# Shaping a minibinder for a helix-turn-helix regulator

The target, a helix-turn-helix transcriptional regulator from Bacillales: MKIRLKDQGYFEELLIRKGHSKRSFAEAANIGQVTALQIANGDRNPSPRIAKRITEALEVEFDEIFVIEKPACSKA

The starting binder, 91 residues long: SALSERQLRFFAEAVLELTAIIEGDDPRRRRRRKKTMLYLLREPGLPARESMEFFQREMDIYLEEEEASESIRRAYRRHMRKIRRRFERLQ

The binder's second helix lies along the target's Gln33, Val34, Thr35, Leu37 and Gln38. Its third helix crosses the target's Ile31–Gly32 loop and brings acidic residues up to target Arg44, Arg49 and Arg53.

All structures and the effects of all changes are inferred from computer predictions, not measured. Each trial alters the reference, meaning the best binder so far, and is compared with it.

## 1. Do R32Y and E66R reduce predicted affinity?

Yes, it seems to fall sharply, and no reliable pose emerges. Binder Arg32 had hydrogen-bonded to target Gln38 and Asp43, while Glu66 paired with target Arg44. Reversing that last charge may turn attraction into repulsion. Neither change stays.

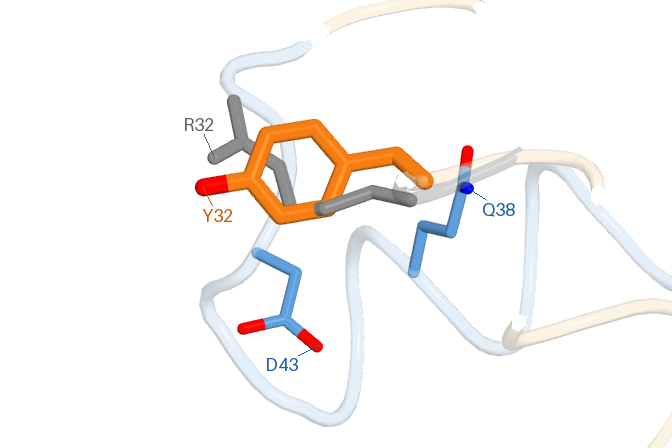
R32Y near target Gln38 and Asp43, with the old side chain gray, the new one orange and target residues blue. Only one of the repeated predictions is pictured each time, with dashes for its possible hydrogen bonds; some don't hold up in repeat predictions, and the text doesn't count them.

## 2. Would you keep or drop the P44R, I61F, E64D variant?

Keep it as the new reference; predicted binding improves. Binder Phe61 extends isoleucine's packing on target Ile31 and Gly32 to Asn30, plausibly because its ring covers more loop. Asp64 preserves the salt bridges to target Arg49 and Arg53. The binder's new Arg44 hydrogen-bonds to target Gln33, which proline did not, despite lying near target Arg23. No change can claim the gain alone.

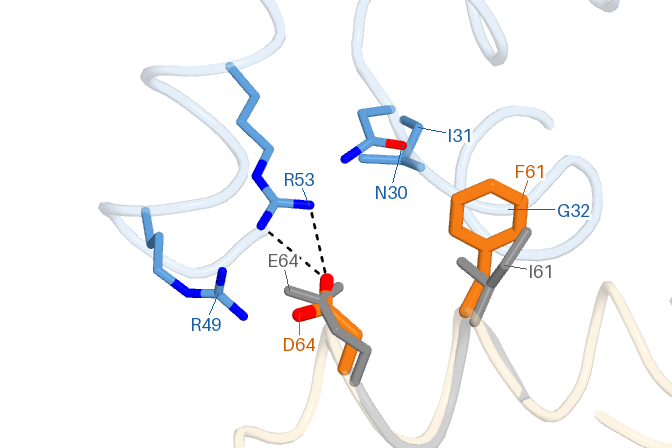
I61F and E64D with target Asn30, Ile31, Gly32, Arg49 and Arg53.

## 3. Would I regret ordering R44A with E58L?

Probably; predicted binding is much worse, with no dependable pose. Binder Glu58 had hydrogen-bonded to the backbone of target Gln33 and Val34, which leucine's side chain cannot do. Alanine likewise gives up binder Arg44's bond to target Gln33.

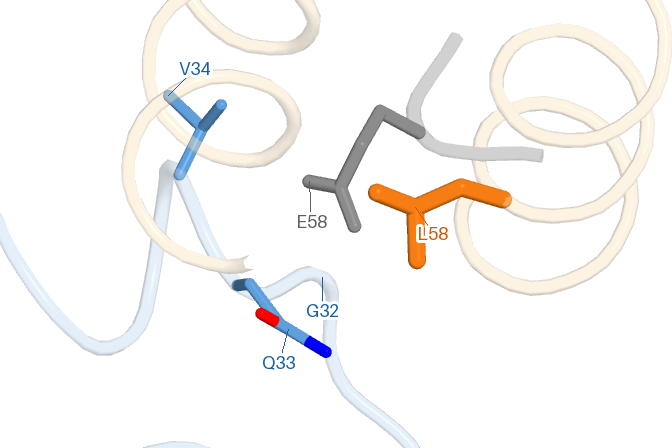
E58L laid onto the reference pose, beside target Gly32, Gln33 and Val34.

## 4. Is the R29K, R33K variant a stronger binder?

No, it is predicted to be weaker. Binder Arg33 packed on target Val34 and hydrogen-bonded to Thr35; lysine does neither, yet remains near the like-charged target Arg44. Binder Lys29 makes no lasting contact. The lost cover over Val34 may matter, and the reference stands.

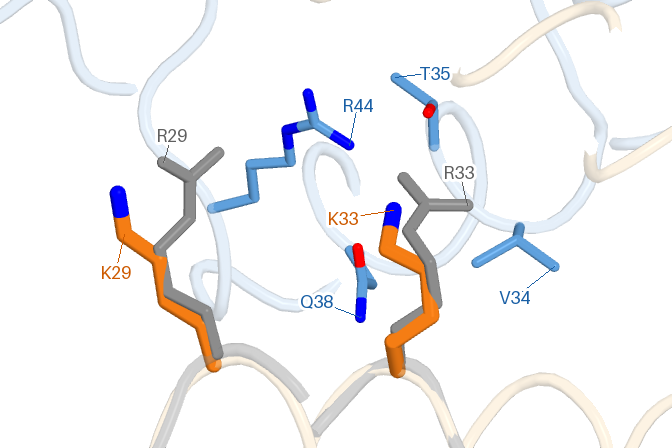
R33K and R29K with target Val34, Thr35, Gln38 and Arg44.

## 5. In the model, do T36V, F54R and E67H tighten or loosen the complex?

They loosen it greatly, leaving the pose uncertain. Binder Thr36 had nestled against target Val34, Leu37 and Gln38, and Phe54 had grazed target Gln33. Binder Glu67 formed a salt bridge with target Arg49, which histidine is unlikely to replace. Any of the three changes could be responsible.

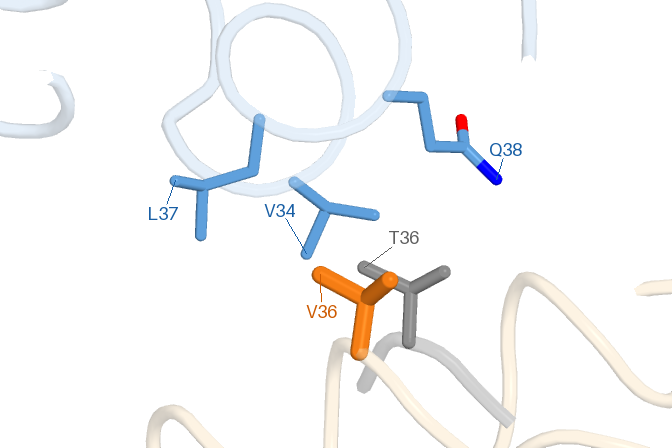
T36V with target Val34, Leu37 and Gln38.

## 6. Which way do R29N, E58M and E65V shift affinity?

Likely far downward, and the model cannot settle on a pose. Binder Arg29 offered only a like charge near target Arg44. The two glutamates, however, hydrogen-bonded to target Gly32 through Thr35, mostly via the backbone. Hydrophobic replacements probably leave those polar groups unsatisfied.

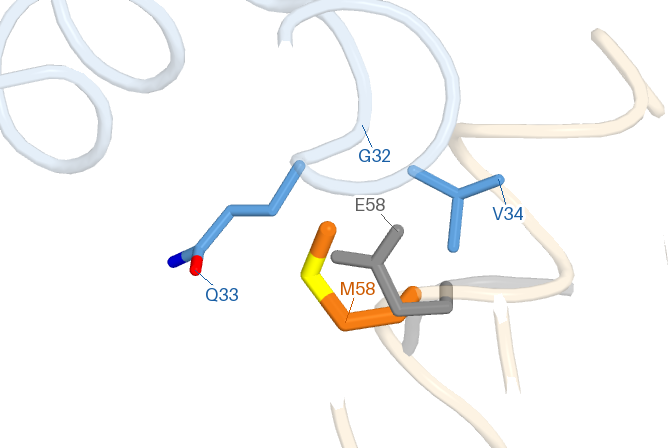
E58M laid onto the reference pose, beside target Gly32, Gln33 and Val34.

## 7. Do Y62W and D64F reduce predicted affinity?

Yes, apparently by a lot. Binder Trp62 only brushes target Arg44, as tyrosine did. Phe64 gives up the salt bridges to target Arg49 and Arg53, suggesting that this basic patch prefers an acid. A new bridge from binder Glu65 to target Arg44 does not compensate.

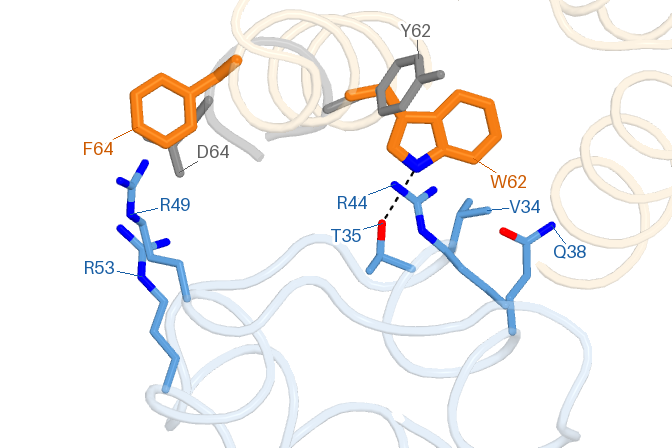
D64F and Y62W with target Thr35, Arg44, Arg49 and Arg53.

## 8. Would you keep or drop the E58N, F61Y variant?

Drop it; predicted binding suffers badly, and the binder docks differently. Its Asn58 now bonds to target Gln38 and Asp43, while Tyr61 leaves the Asn30–Gly32 loop for target Val34, Leu37 and Gln38. Asparagine may be too short to hold the original backbone contacts.

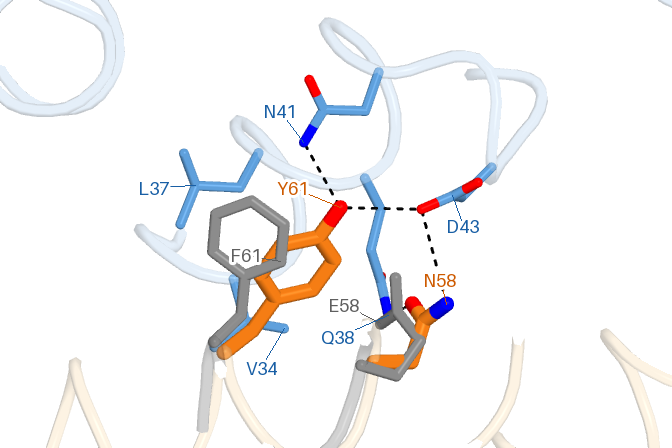
F61Y and E58N with target Val34, Leu37, Gln38, Asn41 and Asp43, the old binder laid onto the new pose.

## 9. Would I regret ordering E43L, Y62L, E65M and E67K together?

Probably; modelled binding is far worse and no convincing pose appears. Three binder acids go at once: Glu43 had paired with target Arg23, Glu65 had bonded to Gly32 and Thr35, and Glu67 had paired with Arg49. Those losses could mask any effect at the lightly engaged position 62.

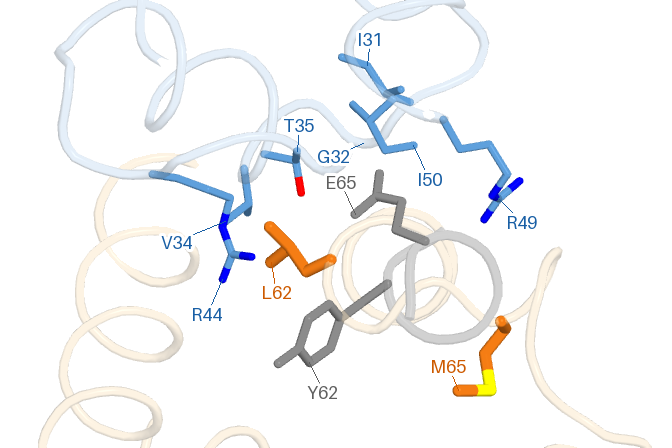
E65M and Y62L laid onto the reference pose, near target Gly32, Thr35, Arg44 and Ile50.

## 10. Is the E58K, Y62K, D64H, E65L variant a stronger binder?

No, it is predicted to be far weaker, without a trustworthy pose. The binder loses the acids that held the target's Gly32–Val34 backbone, Arg49 and Arg53. Adding two lysines opposite an arginine-rich surface probably compounds the loss.

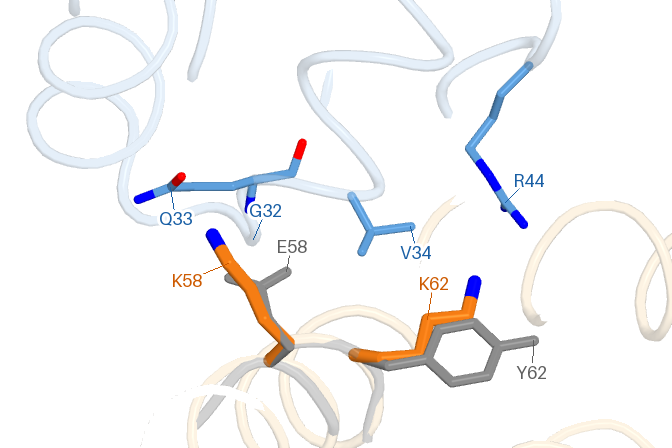
E58K and Y62K laid onto the reference pose, near target Gly32, Gln33, Val34 and Arg44.

## 11. In the model, do R29K, T36D, F61Y and E65H tighten or loosen the complex?

They loosen it considerably. Binder Tyr61 keeps the loop packing and adds a hydrogen bond to target Asn30, while Lys29 stays disengaged. But Asp36 no longer packs on target Val34, and His65 loses the bonds to target Gly32 and Thr35. These losses are the likelier causes.

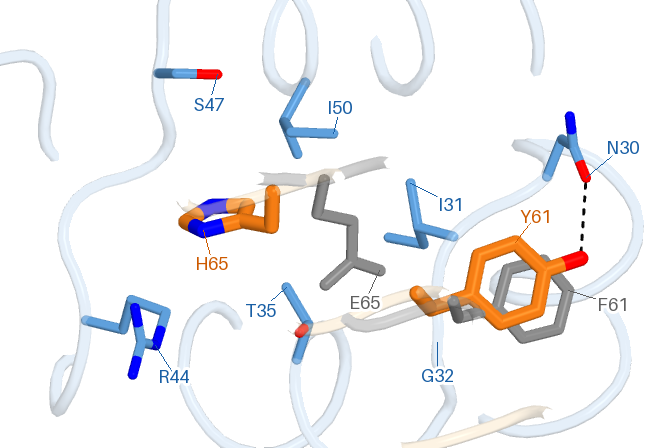
E65H and F61Y with target Asn30, Gly32, Thr35, Arg44 and Ile50.

## 12. Which way do R33Y, R49E, E58Q and D60E shift affinity?

Likely upward, so all four enter the reference. Binder Tyr33 still packs on target Val34, shedding both the bond to Thr35 and the like charge near target Arg44. Gln58 retains glutamate's reach and its bond to the target's Gln33 backbone. Binder positions 49 and 60 make no lasting contact. Having less positive charge to face this basic site may explain the gain.

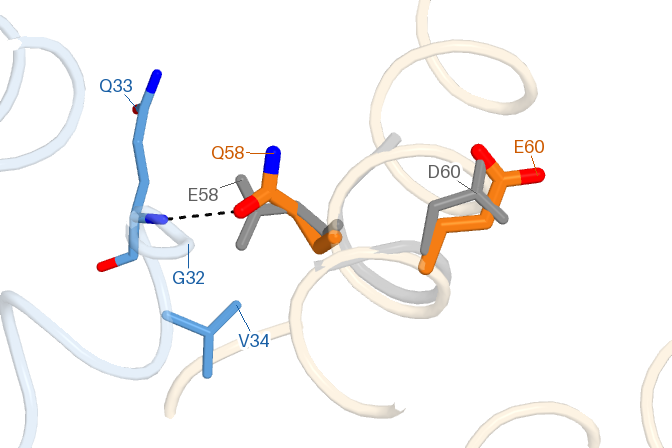
E58Q and D60E with target Gly32, Gln33 and Val34.

## 13. Do R32N, Y39V, F54Q and F61I reduce predicted affinity?

Yes, it seems to drop steeply. Binder Val39 loses tyrosine's packing on target Leu37, and Ile61 merely skims the loop that phenylalanine covered. Asn32 gains a bond to target Gln38 and Gln54 stays marginal, while binder Asp64 loses hold of target Arg49. The aromatic rings may help seat both helices.

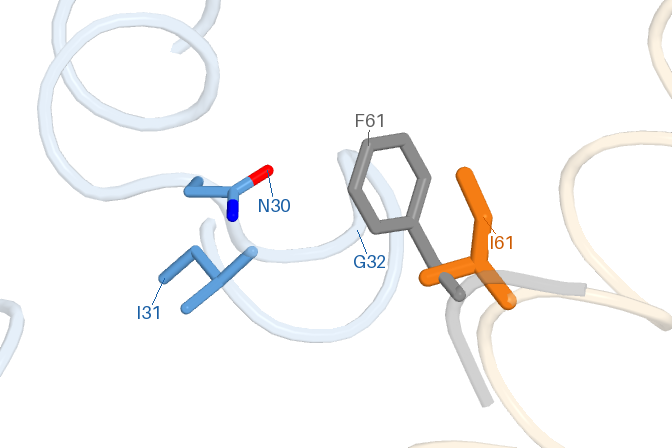
F61I with target Asn30, Ile31 and Gly32.

## 14. Would you keep or drop the Y62W, D64Y variant?

Drop it; predicted binding suffers greatly. Binder Trp62 packs on target Arg44 as tyrosine did. Tyr64 packs on target Arg49 and Arg53 and hydrogen-bonds to them, but cannot form salt bridges. Charge pairing seems to matter here, although Trp62 may share the blame.

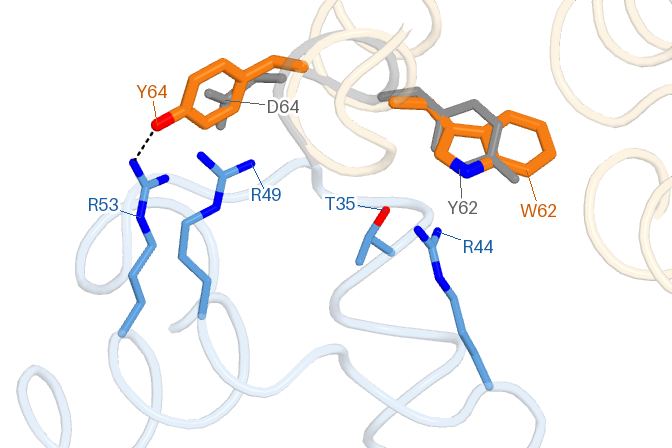
D64Y and Y62W with target Thr35, Arg44, Arg49 and Arg53.

## 15. Would I regret ordering R29Q with D64K?

Probably; predicted binding gets worse. Binder Gln29 removes a like charge near target Arg44, but Lys64 replaces both salt bridges with only a retained backbone bond to target Arg49. The contacts do not explain why this charge reversal costs less than the variants with an aromatic at 64.

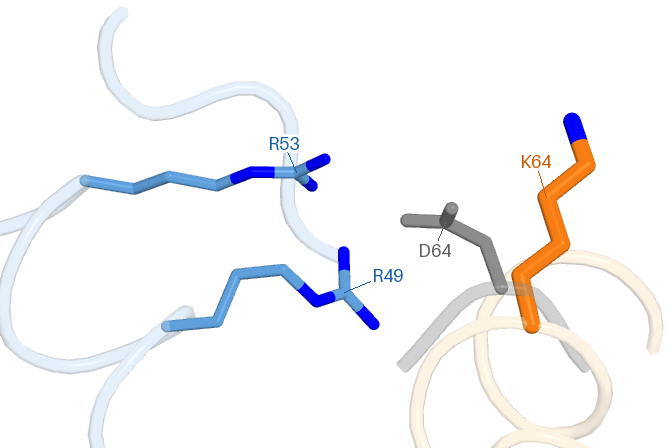
D64K with target Arg49 and Arg53.

## 16. Is the Y62L, E66A variant a stronger binder?

Yes, it is predicted to be stronger and becomes the reference. Binder Leu62 touches target Arg44 more lightly than tyrosine did, and Ala66 gives up its predecessor's salt bridge to it. Binder Glu23, on the first helix, takes over that pairing. The smaller side chains may make room for this exchange, though neither is tested alone.

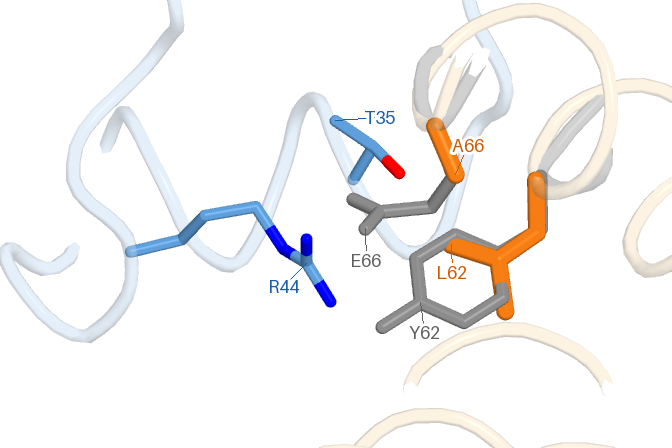
Y62L and E66A with target Thr35 and Arg44.

## 17. In the model, do E23Q, Y33R and R44A tighten or loosen the complex?

They loosen it markedly. Binder Gln23 cannot keep the salt bridge to target Arg44, and Arg33 brings positive charge back beside it, despite regaining a bond to target Thr35. Binder Ala44 hardly reaches target Arg23. The poorer charge balance around target Arg44 is a plausible cause.

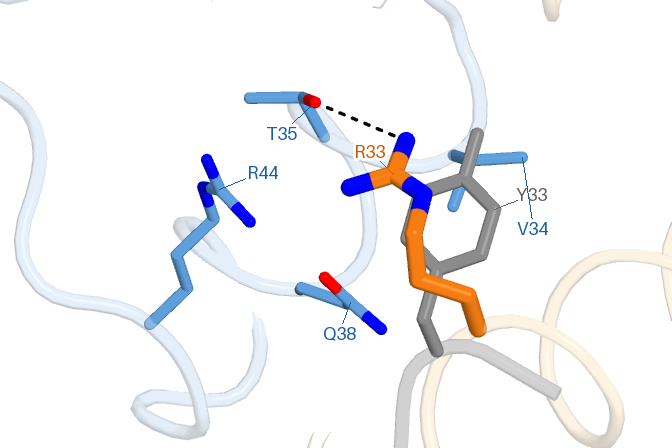
Y33R with target Val34, Thr35, Gln38 and Arg44.

## 18. Which way do T36Q, Q58E, E65Q and E67W shift affinity?

Likely far downward, so the reference stands. Binder Gln36 packs much as threonine did, and Glu58 recovers its earlier contacts. However, Gln65 loses the bond to the target's Gly32 backbone, and Trp67 packs on target Arg49 without a salt bridge. Losing those two acids may outweigh the rest.

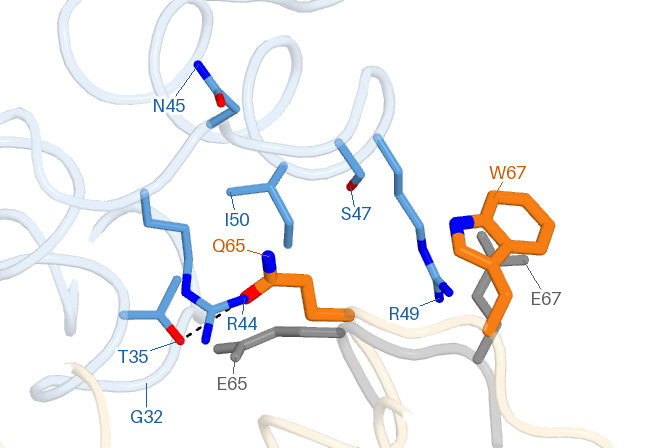
E65Q and E67W with target Gly32, Thr35, Arg49 and Ile50.

## Which design comes out best?

The design from trial 16, which is predicted to bind far better than the start. It carries R33Y, P44R, R49E, E58Q, D60E, I61F, Y62L, E64D and E66A.

Its sequence: SALSERQLRFFAEAVLELTAIIEGDDPRRRRRYKKTMLYLLRERGLPAEESMEFFQRQMEFLLDEAEASESIRRAYRRHMRKIRRRFERLQ

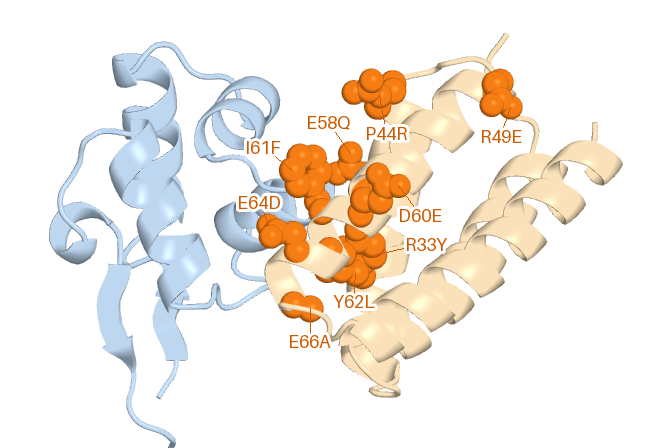
The final complex, with the target pale blue, the binder pale orange and side chains that differ from the start as orange spheres.

## What does this target want from a binder?

Since every trial combines changes, these preferences are inferences. The predictions favor close packing on target Val34 and Leu37, supplied by binder Tyr33, Thr36, Met37, Tyr39 and Leu40, with Phe61 covering the target's Asn30–Gly32 loop.

They also favor polar partners for the target's exposed backbone: glutamine or glutamate at binder position 58, and glutamate at 65. The target's arginines call for acids, with binder Asp64 and Glu67 facing Arg49 and Arg53, and Glu23 facing Arg44. Binder positions 62 and 66 can do with leucine and alanine.

The predictions argue against hydrophobic side chains at 58 or 65, against removing the acids at 64 and 67, and against adding positive charge near the target's Arg44, Arg49 and Arg53.